# Mutating an antibody Fv against a CsbD-like protein

The target is a bacterial CsbD-like domain-containing protein.

Target sequence: MNWDQAEGKWDQLKGEAQKQWGKLTGDDVEQAKGNREQLAGKLQERYGHSKEEAQREVDDWIARH

Starting Fv, with heavy (HC) and light (LC) chains each numbered sequentially: VH: QVQLVQSGAEVKKPGSSVKVSCKASGGSLSDSNVSWVRQAPGQGLEWMGWIIPSEGRTNYAQKFQGRVIITADESSNTAYMELNSLKSEDTAVYYCAKREFLELRGGGGSRVAVDAIWGQGTMVTVSS VL: DIVLTQTPLSLPVSLGDQASISCRSSQSIDEGSYDGDLHWYLQKPGQSPKLLIYKVSNRASGVPDRFSGSGSGTDFTLKISRVEAEDLGVYFCSQSFPPEGLTFGAGTKLELK

Every structure and change in binding described here is predicted, not measured.

1. Does binding survive HC p.Asp31Asn with LC p.Pro99Ala? Prediction: yes, and it improves. In CDR-H1, Asp31 only grazes target Ser50 and Glu53, whereas Asn31 hydrogen-bonds to Ser50 and Glu52 and rests against the latter. Shedding a negative charge beside glutamates plausibly helps, though neither mutation is tested alone. Ala99 in CDR-L3, like the proline, makes little contact. This pair enters the template, the best design so far.

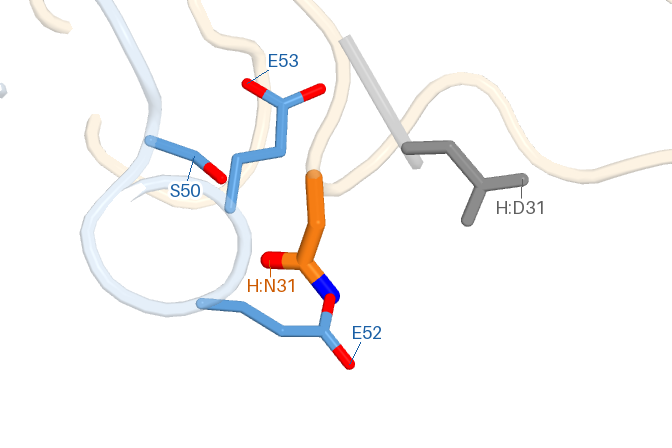
HC p.Asp31Asn by target Ser50, Glu52 and Glu53, with the old side chain gray, the new one orange and the target's residues blue. The close-ups each come from a single predicted structure, whose polar contacts are dashed; the text follows the consensus of the predictions, so the two can differ.

2. What do LC p.Tyr34Pro and LC p.Ser96Asp together mean for binding? Prediction: enhanced binding. In CDR-L1, Pro34 gives up the tyrosine's contacts with target Lys19 and Gln20. Where Ser96 only brushes target Lys23, Asp96 adds a salt bridge and a backbone hydrogen bond, which may outweigh that loss. Both join the template.

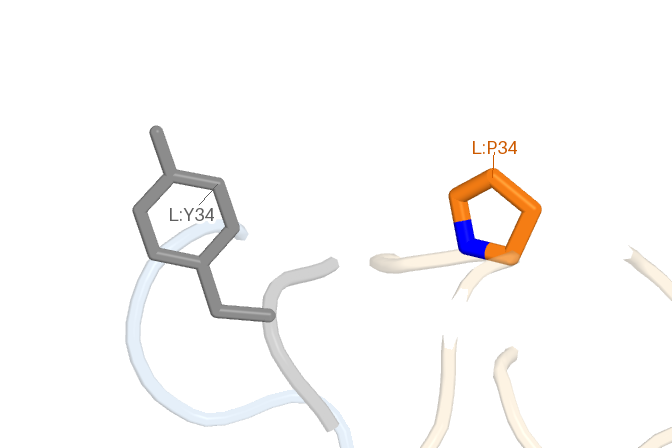
LC p.Tyr34Pro, with the old binder overlaid on the new pose and no target residue near enough to draw.

3. After HC p.Ile52Val and HC p.Phe101Trp, does binding go down? Prediction: yes, it goes down. Val52 in CDR-H2 keeps target Ser50 but trades His49 for Gly48. Trp101 in CDR-H3 retains the phenylalanine's contacts and hydrogen-bonds to target Glu53, yet HC Arg111 loses its salt bridges to Glu57 and Asp60. The template stays.

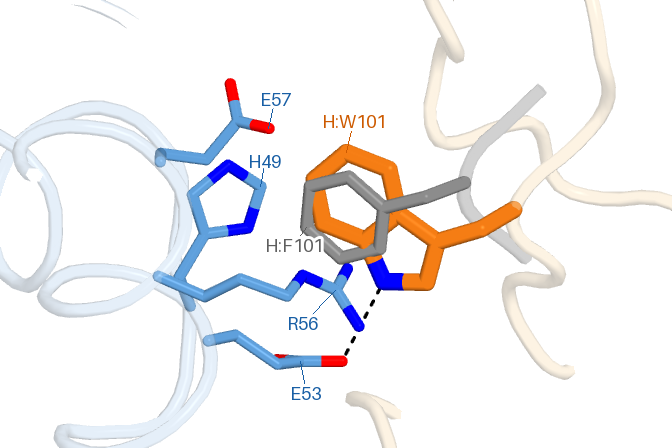
HC p.Phe101Trp with target His49, Glu53, Arg56 and Glu57.

4. Is HC p.Ile52Val alone a stronger binder, a weaker binder or no change? Prediction: a weaker binder. Isoleucine lies against target His49 and Ser50, while valine, a carbon shorter, again misses His49. That extra reach seems to matter, and Ile52 stays.

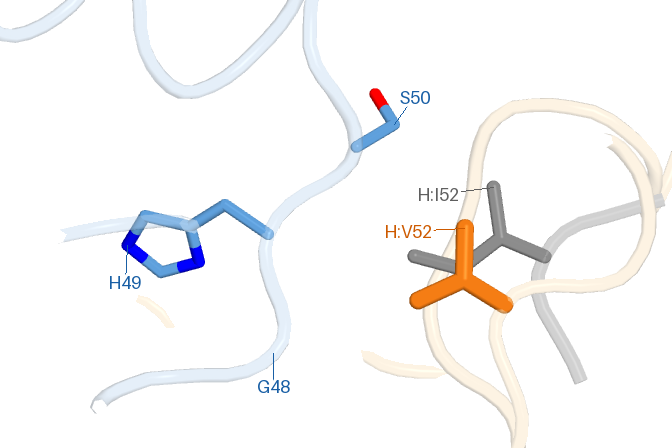
HC p.Ile52Val with target Gly48, His49 and Ser50.

5. Gain, loss or no change from HC p.Phe101Trp with HC p.Ala113Leu? Prediction: loss. Leu113 leans on target His49 and Glu53, more contact than alanine manages. But Trp101 swaps His49 for Arg56, and HC Arg111 loses its bridge to Glu57. The added bulk may crowd CDR-H3, and neither mutation is kept.

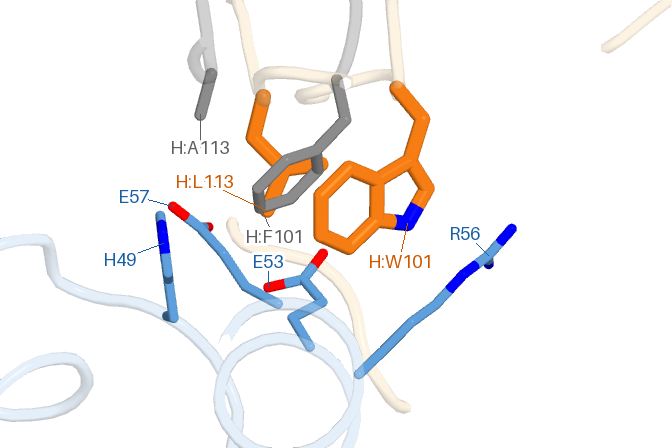
HC p.Phe101Trp and HC p.Ala113Leu with target His49, Glu53, Arg56 and Glu57.

6. Do HC p.Glu55Ser and LC p.Pro98Tyr affect binding? Prediction: they seem to, weakening it sharply. In the template, Glu55 hydrogen-bonds to the backbone of target Lys51, and Pro98 sits against Lys23 and Arg46. Serine may be too short or tyrosine too large, but the variant cannot be placed reliably and is dropped.

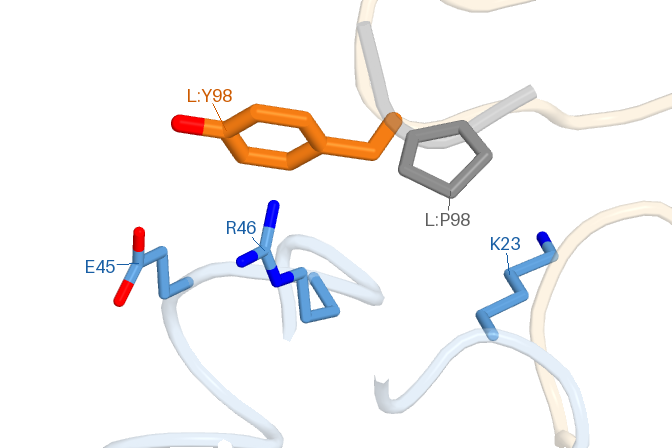
LC p.Pro98Tyr, overlaid on the earlier pose, with target Lys23, Glu45 and Arg46.

7. Does binding come through HC p.Ser32Lys and HC p.Gly109Ile intact? Prediction: no, it weakens greatly. Both original residues hardly meet the target, whereas Lys32 forms a salt bridge with Glu53 and Ile109 presses on Arg64. HC Asn31 stops packing against target Glu52, but the contacts don't explain so large a decline. The template stands.

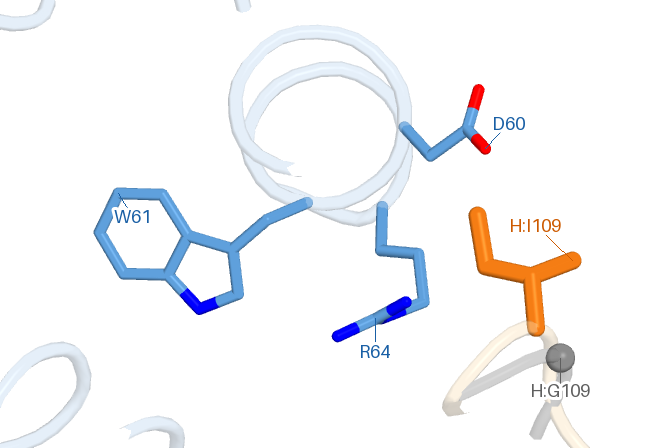
HC p.Gly109Ile with target Asp60, Trp61 and Arg64.

8. How would you sum up HC p.Ile52Gln with HC p.Glu55His? Prediction: much reduced binding. This pair replaces the CDR-H2 residues that contact target His49, Ser50 and Lys51, and no trustworthy pose emerges. Losing hydrophobic packing, a carboxylate or both could be responsible. Neither is adopted.

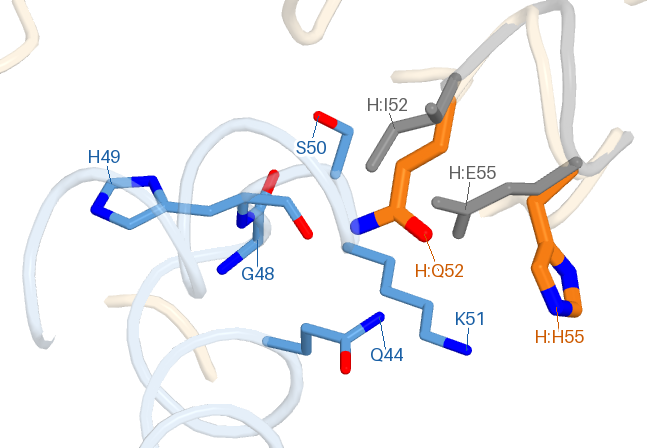
HC p.Ile52Gln and HC p.Glu55His, overlaid on the earlier pose, with target Gln44, Gly48, His49, Ser50 and Lys51.

9. Does binding fall after HC p.Arg57Lys and HC p.Gly108Glu? Prediction: yes, steeply. Arg57 hydrogen-bonds to the backbones of target Gln44 and His49, while Gly108 just skirts Arg64. Lysine keeps the charge but lacks arginine's broad, forked tip, a possible cost, though the new pose is too uncertain to tell. The template is unchanged.

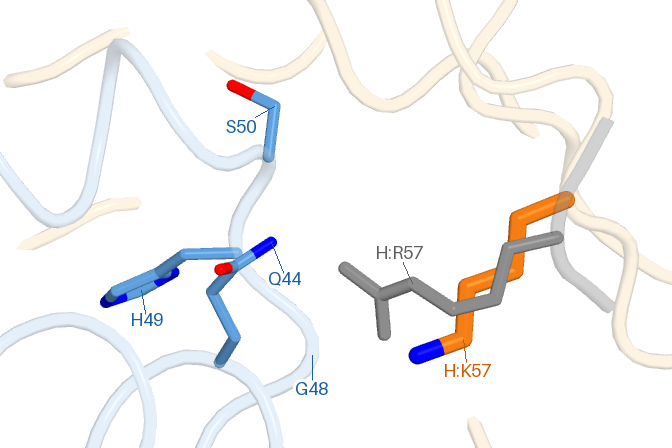
HC p.Arg57Lys with target Gln44, Gly48, His49 and Ser50.

10. Which bin fits HC p.Ser110Gly with HC p.Arg111Val: stronger, weaker or no change? Prediction: a far weaker binder. Gly110 loses the serine's hydrogen bond to target Arg64. Val111 touches Glu57 but cannot replace the salt bridges to Glu57 and Asp60. These polar links apparently outweigh Arg111's closeness to the like-charged target Arg56, and both original residues remain.

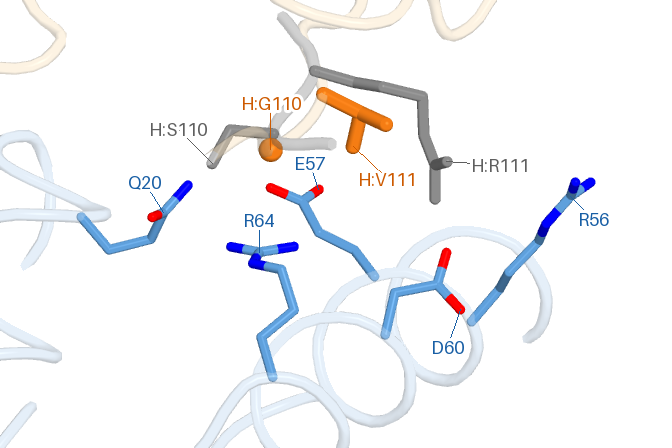
HC p.Arg111Val and HC p.Ser110Gly with target Gln20, Arg56, Glu57, Asp60 and Arg64.

11. Is HC p.Ser32Asn a gain, a loss or neither? Prediction: a large loss. Ser32 scarcely reaches target Glu53, yet this mutation alone leaves no dependable pose. The contacts offer no explanation; perhaps CDR-H1 needs a small residue here to hold its shape. Serine stays.

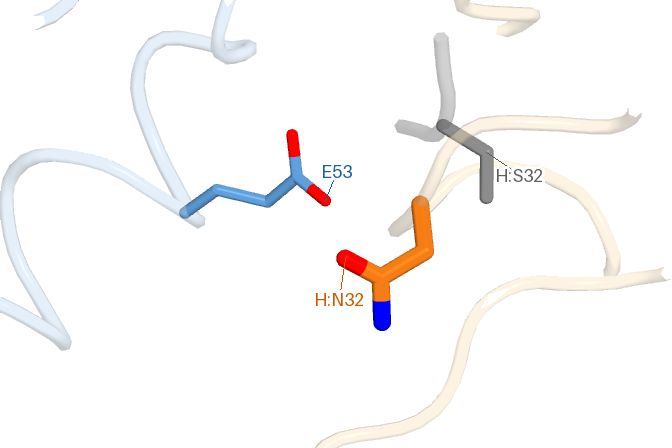
HC p.Ser32Asn with target Glu53.

12. Is binding affected by HC p.Ser32Thr with HC p.Arg111Leu? Prediction: it appears so, and it weakens greatly. Threonine adds a branch near target Glu53, and leucine removes the charge that pairs with Glu57 and Asp60. With the pose unresolved, either could be the cause. The pair is set aside.

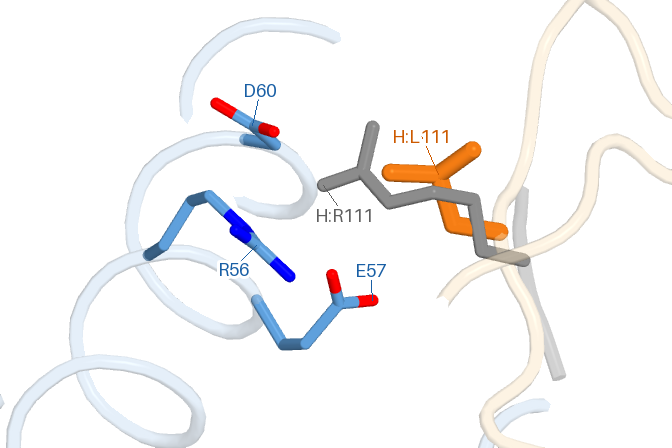
HC p.Arg111Leu, overlaid on the earlier pose, with target Arg56, Glu57 and Asp60.

13. Does binding survive LC p.Pro98Gly? Prediction: yes, and it improves. Proline packs against target Lys23 and Arg46, which glycine only skims. However, neighboring LC Ala99 now forms a backbone-to-backbone hydrogen bond with Arg46 and nestles against Arg46 and Tyr47. A more flexible CDR-L3 probably lets it settle there. Gly98 joins the template.

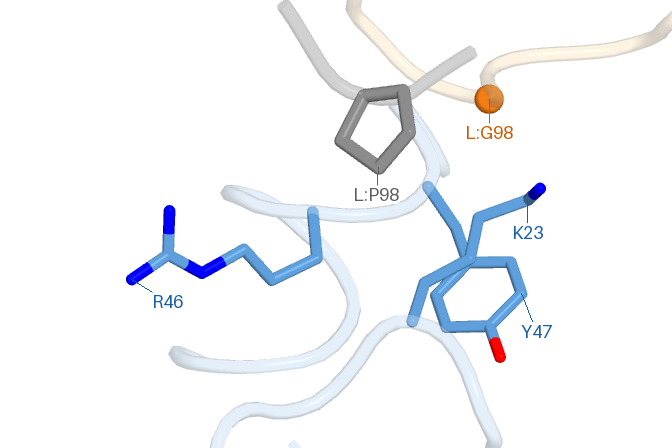
LC p.Pro98Gly, with the old binder overlaid on the new pose, beside target Lys23, Arg46 and Tyr47.

14. What is the consequence of HC p.Glu55Asn? Prediction: sharply reduced binding. Glu55 hydrogen-bonds to the backbone of target Lys51, and the shorter, neutral asparagine yields no convincing pose. Together with the serine and histidine variants, this suggests that glutamate's reach or charge matters. Glu55 is retained.

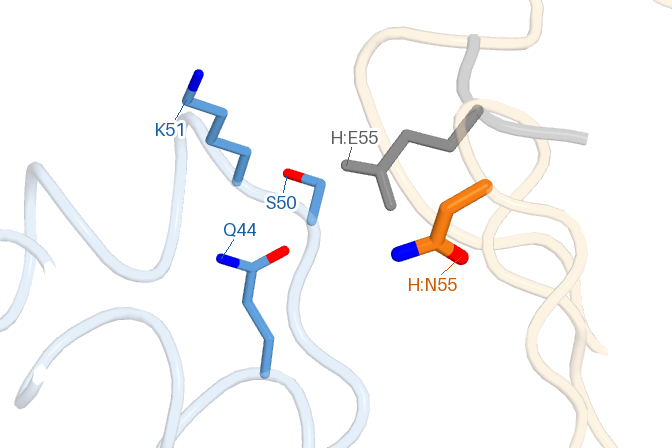
HC p.Glu55Asn with target Gln44, Ser50 and Lys51.

15. With HC p.Phe101Ser and LC p.Asp96Trp, does binding drop? Prediction: yes, a long way. Ser101 loses the ring's packing on target His49, Glu53 and Glu57. Trp96 keeps the backbone hydrogen bond to target Lys23 and adds one to Tyr47, but removes a negative charge. The missing ring is a plausible cause, and the template holds.

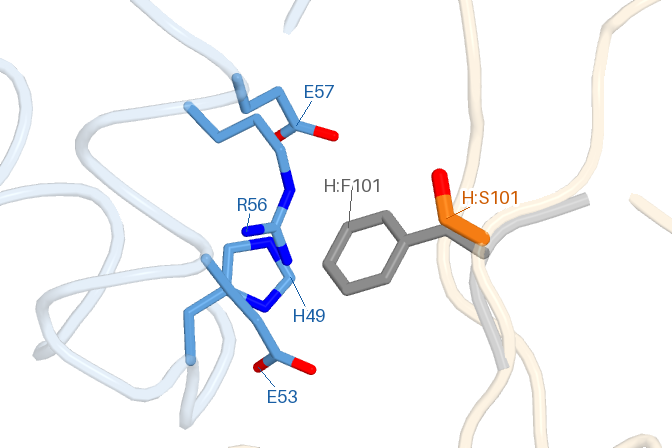
HC p.Phe101Ser with target His49, Glu53, Arg56 and Glu57.

16. Stronger, weaker or unchanged with HC p.Ser32Asn and LC p.Gly98Asn? Prediction: much weaker. Both original residues touch the target only lightly, and the variant finds no reliable pose. Asn32 has a similar effect alone, so this says little about Asn98. Neither is carried forward.

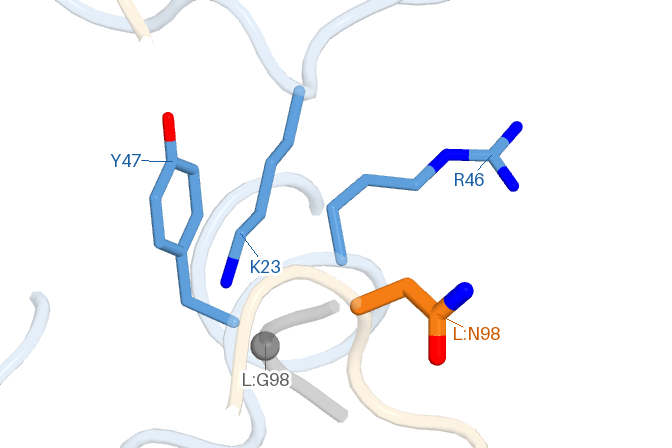
LC p.Gly98Asn with target Lys23, Arg46 and Tyr47.

17. Gain, loss or no change from HC p.Phe101Lys? Prediction: a heavy loss. Lys101 still touches target Glu53 and forms a salt bridge with Glu57, but it leaves His49, and HC Arg111 loses its own bridge to Glu57. Lysine may merely compete for that partner while sacrificing the ring's fit. Phe101 stays.

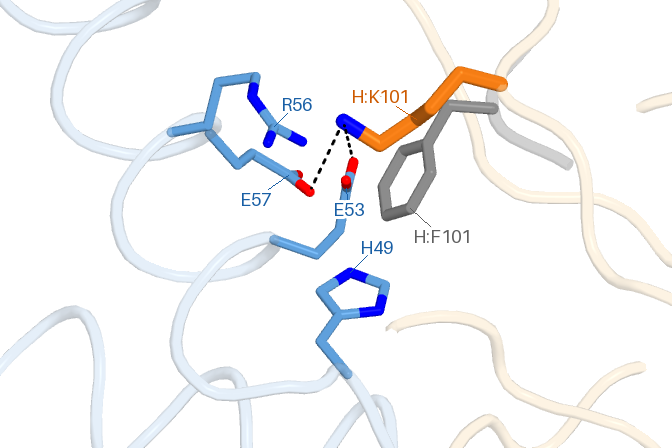
HC p.Phe101Lys with target His49, Glu53, Arg56 and Glu57.

18. Do HC p.Arg57Leu and LC p.Glu31Asp change binding? Prediction: they seem to, weakening it greatly. Leu57 rests on target Gln44 but cannot make arginine's hydrogen bonds to the backbones of Gln44 and His49. LC Ala99 also loses hold of target Arg46. Asp31, like the glutamate, only grazes target Gly22, making the arginine the likelier cause. The template stays.

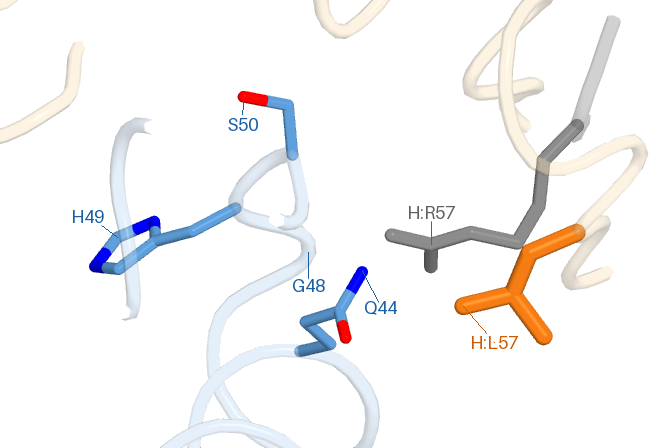
HC p.Arg57Leu with target Gln44, Gly48, His49 and Ser50.

The best design comes from trial 13 and carries HC p.Asp31Asn with LC p.Tyr34Pro, p.Ser96Asp, p.Pro98Gly and p.Pro99Ala. It is predicted to bind far better than the start, with a confidently modelled interface.

Final sequence: VH: QVQLVQSGAEVKKPGSSVKVSCKASGGSLSNSNVSWVRQAPGQGLEWMGWIIPSEGRTNYAQKFQGRVIITADESSNTAYMELNSLKSEDTAVYYCAKREFLELRGGGGSRVAVDAIWGQGTMVTVSS VL: DIVLTQTPLSLPVSLGDQASISCRSSQSIDEGSPDGDLHWYLQKPGQSPKLLIYKVSNRASGVPDRFSGSGSGTDFTLKISRVEAEDLGVYFCSQDFGAEGLTFGAGTKLELK

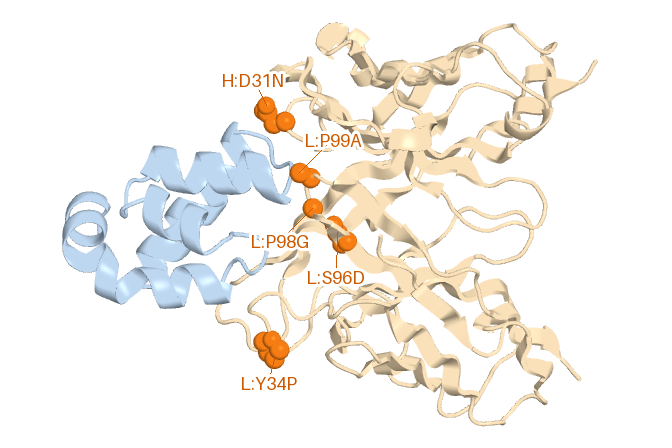
The final complex, with the target pale blue, the binder pale orange and side chains that differ from the start as orange spheres.

So what does this target want? The predictions favor a close fit around its Gly48–Ser50 loop and the flanking helices. HC Ile52 and Phe101 supply hydrophobic packing on His49, helped by HC Trp50 on Gly48. HC Asn33, Glu55, Arg57 and Arg99 offer polar side chains to the target's backbone, and neutral HC Asn31 meets Glu52. Further along, HC Arg111 pairs its positive charge with Glu57 and Asp60, while the HC Ser110 hydroxyl holds Arg64.

On the light chain, the predictions favor acidic residues near target Lys23, although in the final model Asp37 makes the salt bridge and Asp96 bonds through its backbone. Small Gly98 and Ala99 suit the approach to target Arg46 and Tyr47.

They argue against shortening HC Ile52, enlarging HC Ser32, or replacing HC Glu55 or Phe101. Variants lacking HC Arg57 or Arg111 also fare poorly, though always alongside another mutation. Above all, avoid trading an existing fit for a new salt bridge: the lysines at HC 32 and 101 each make one, and both variants are predicted to bind far worse.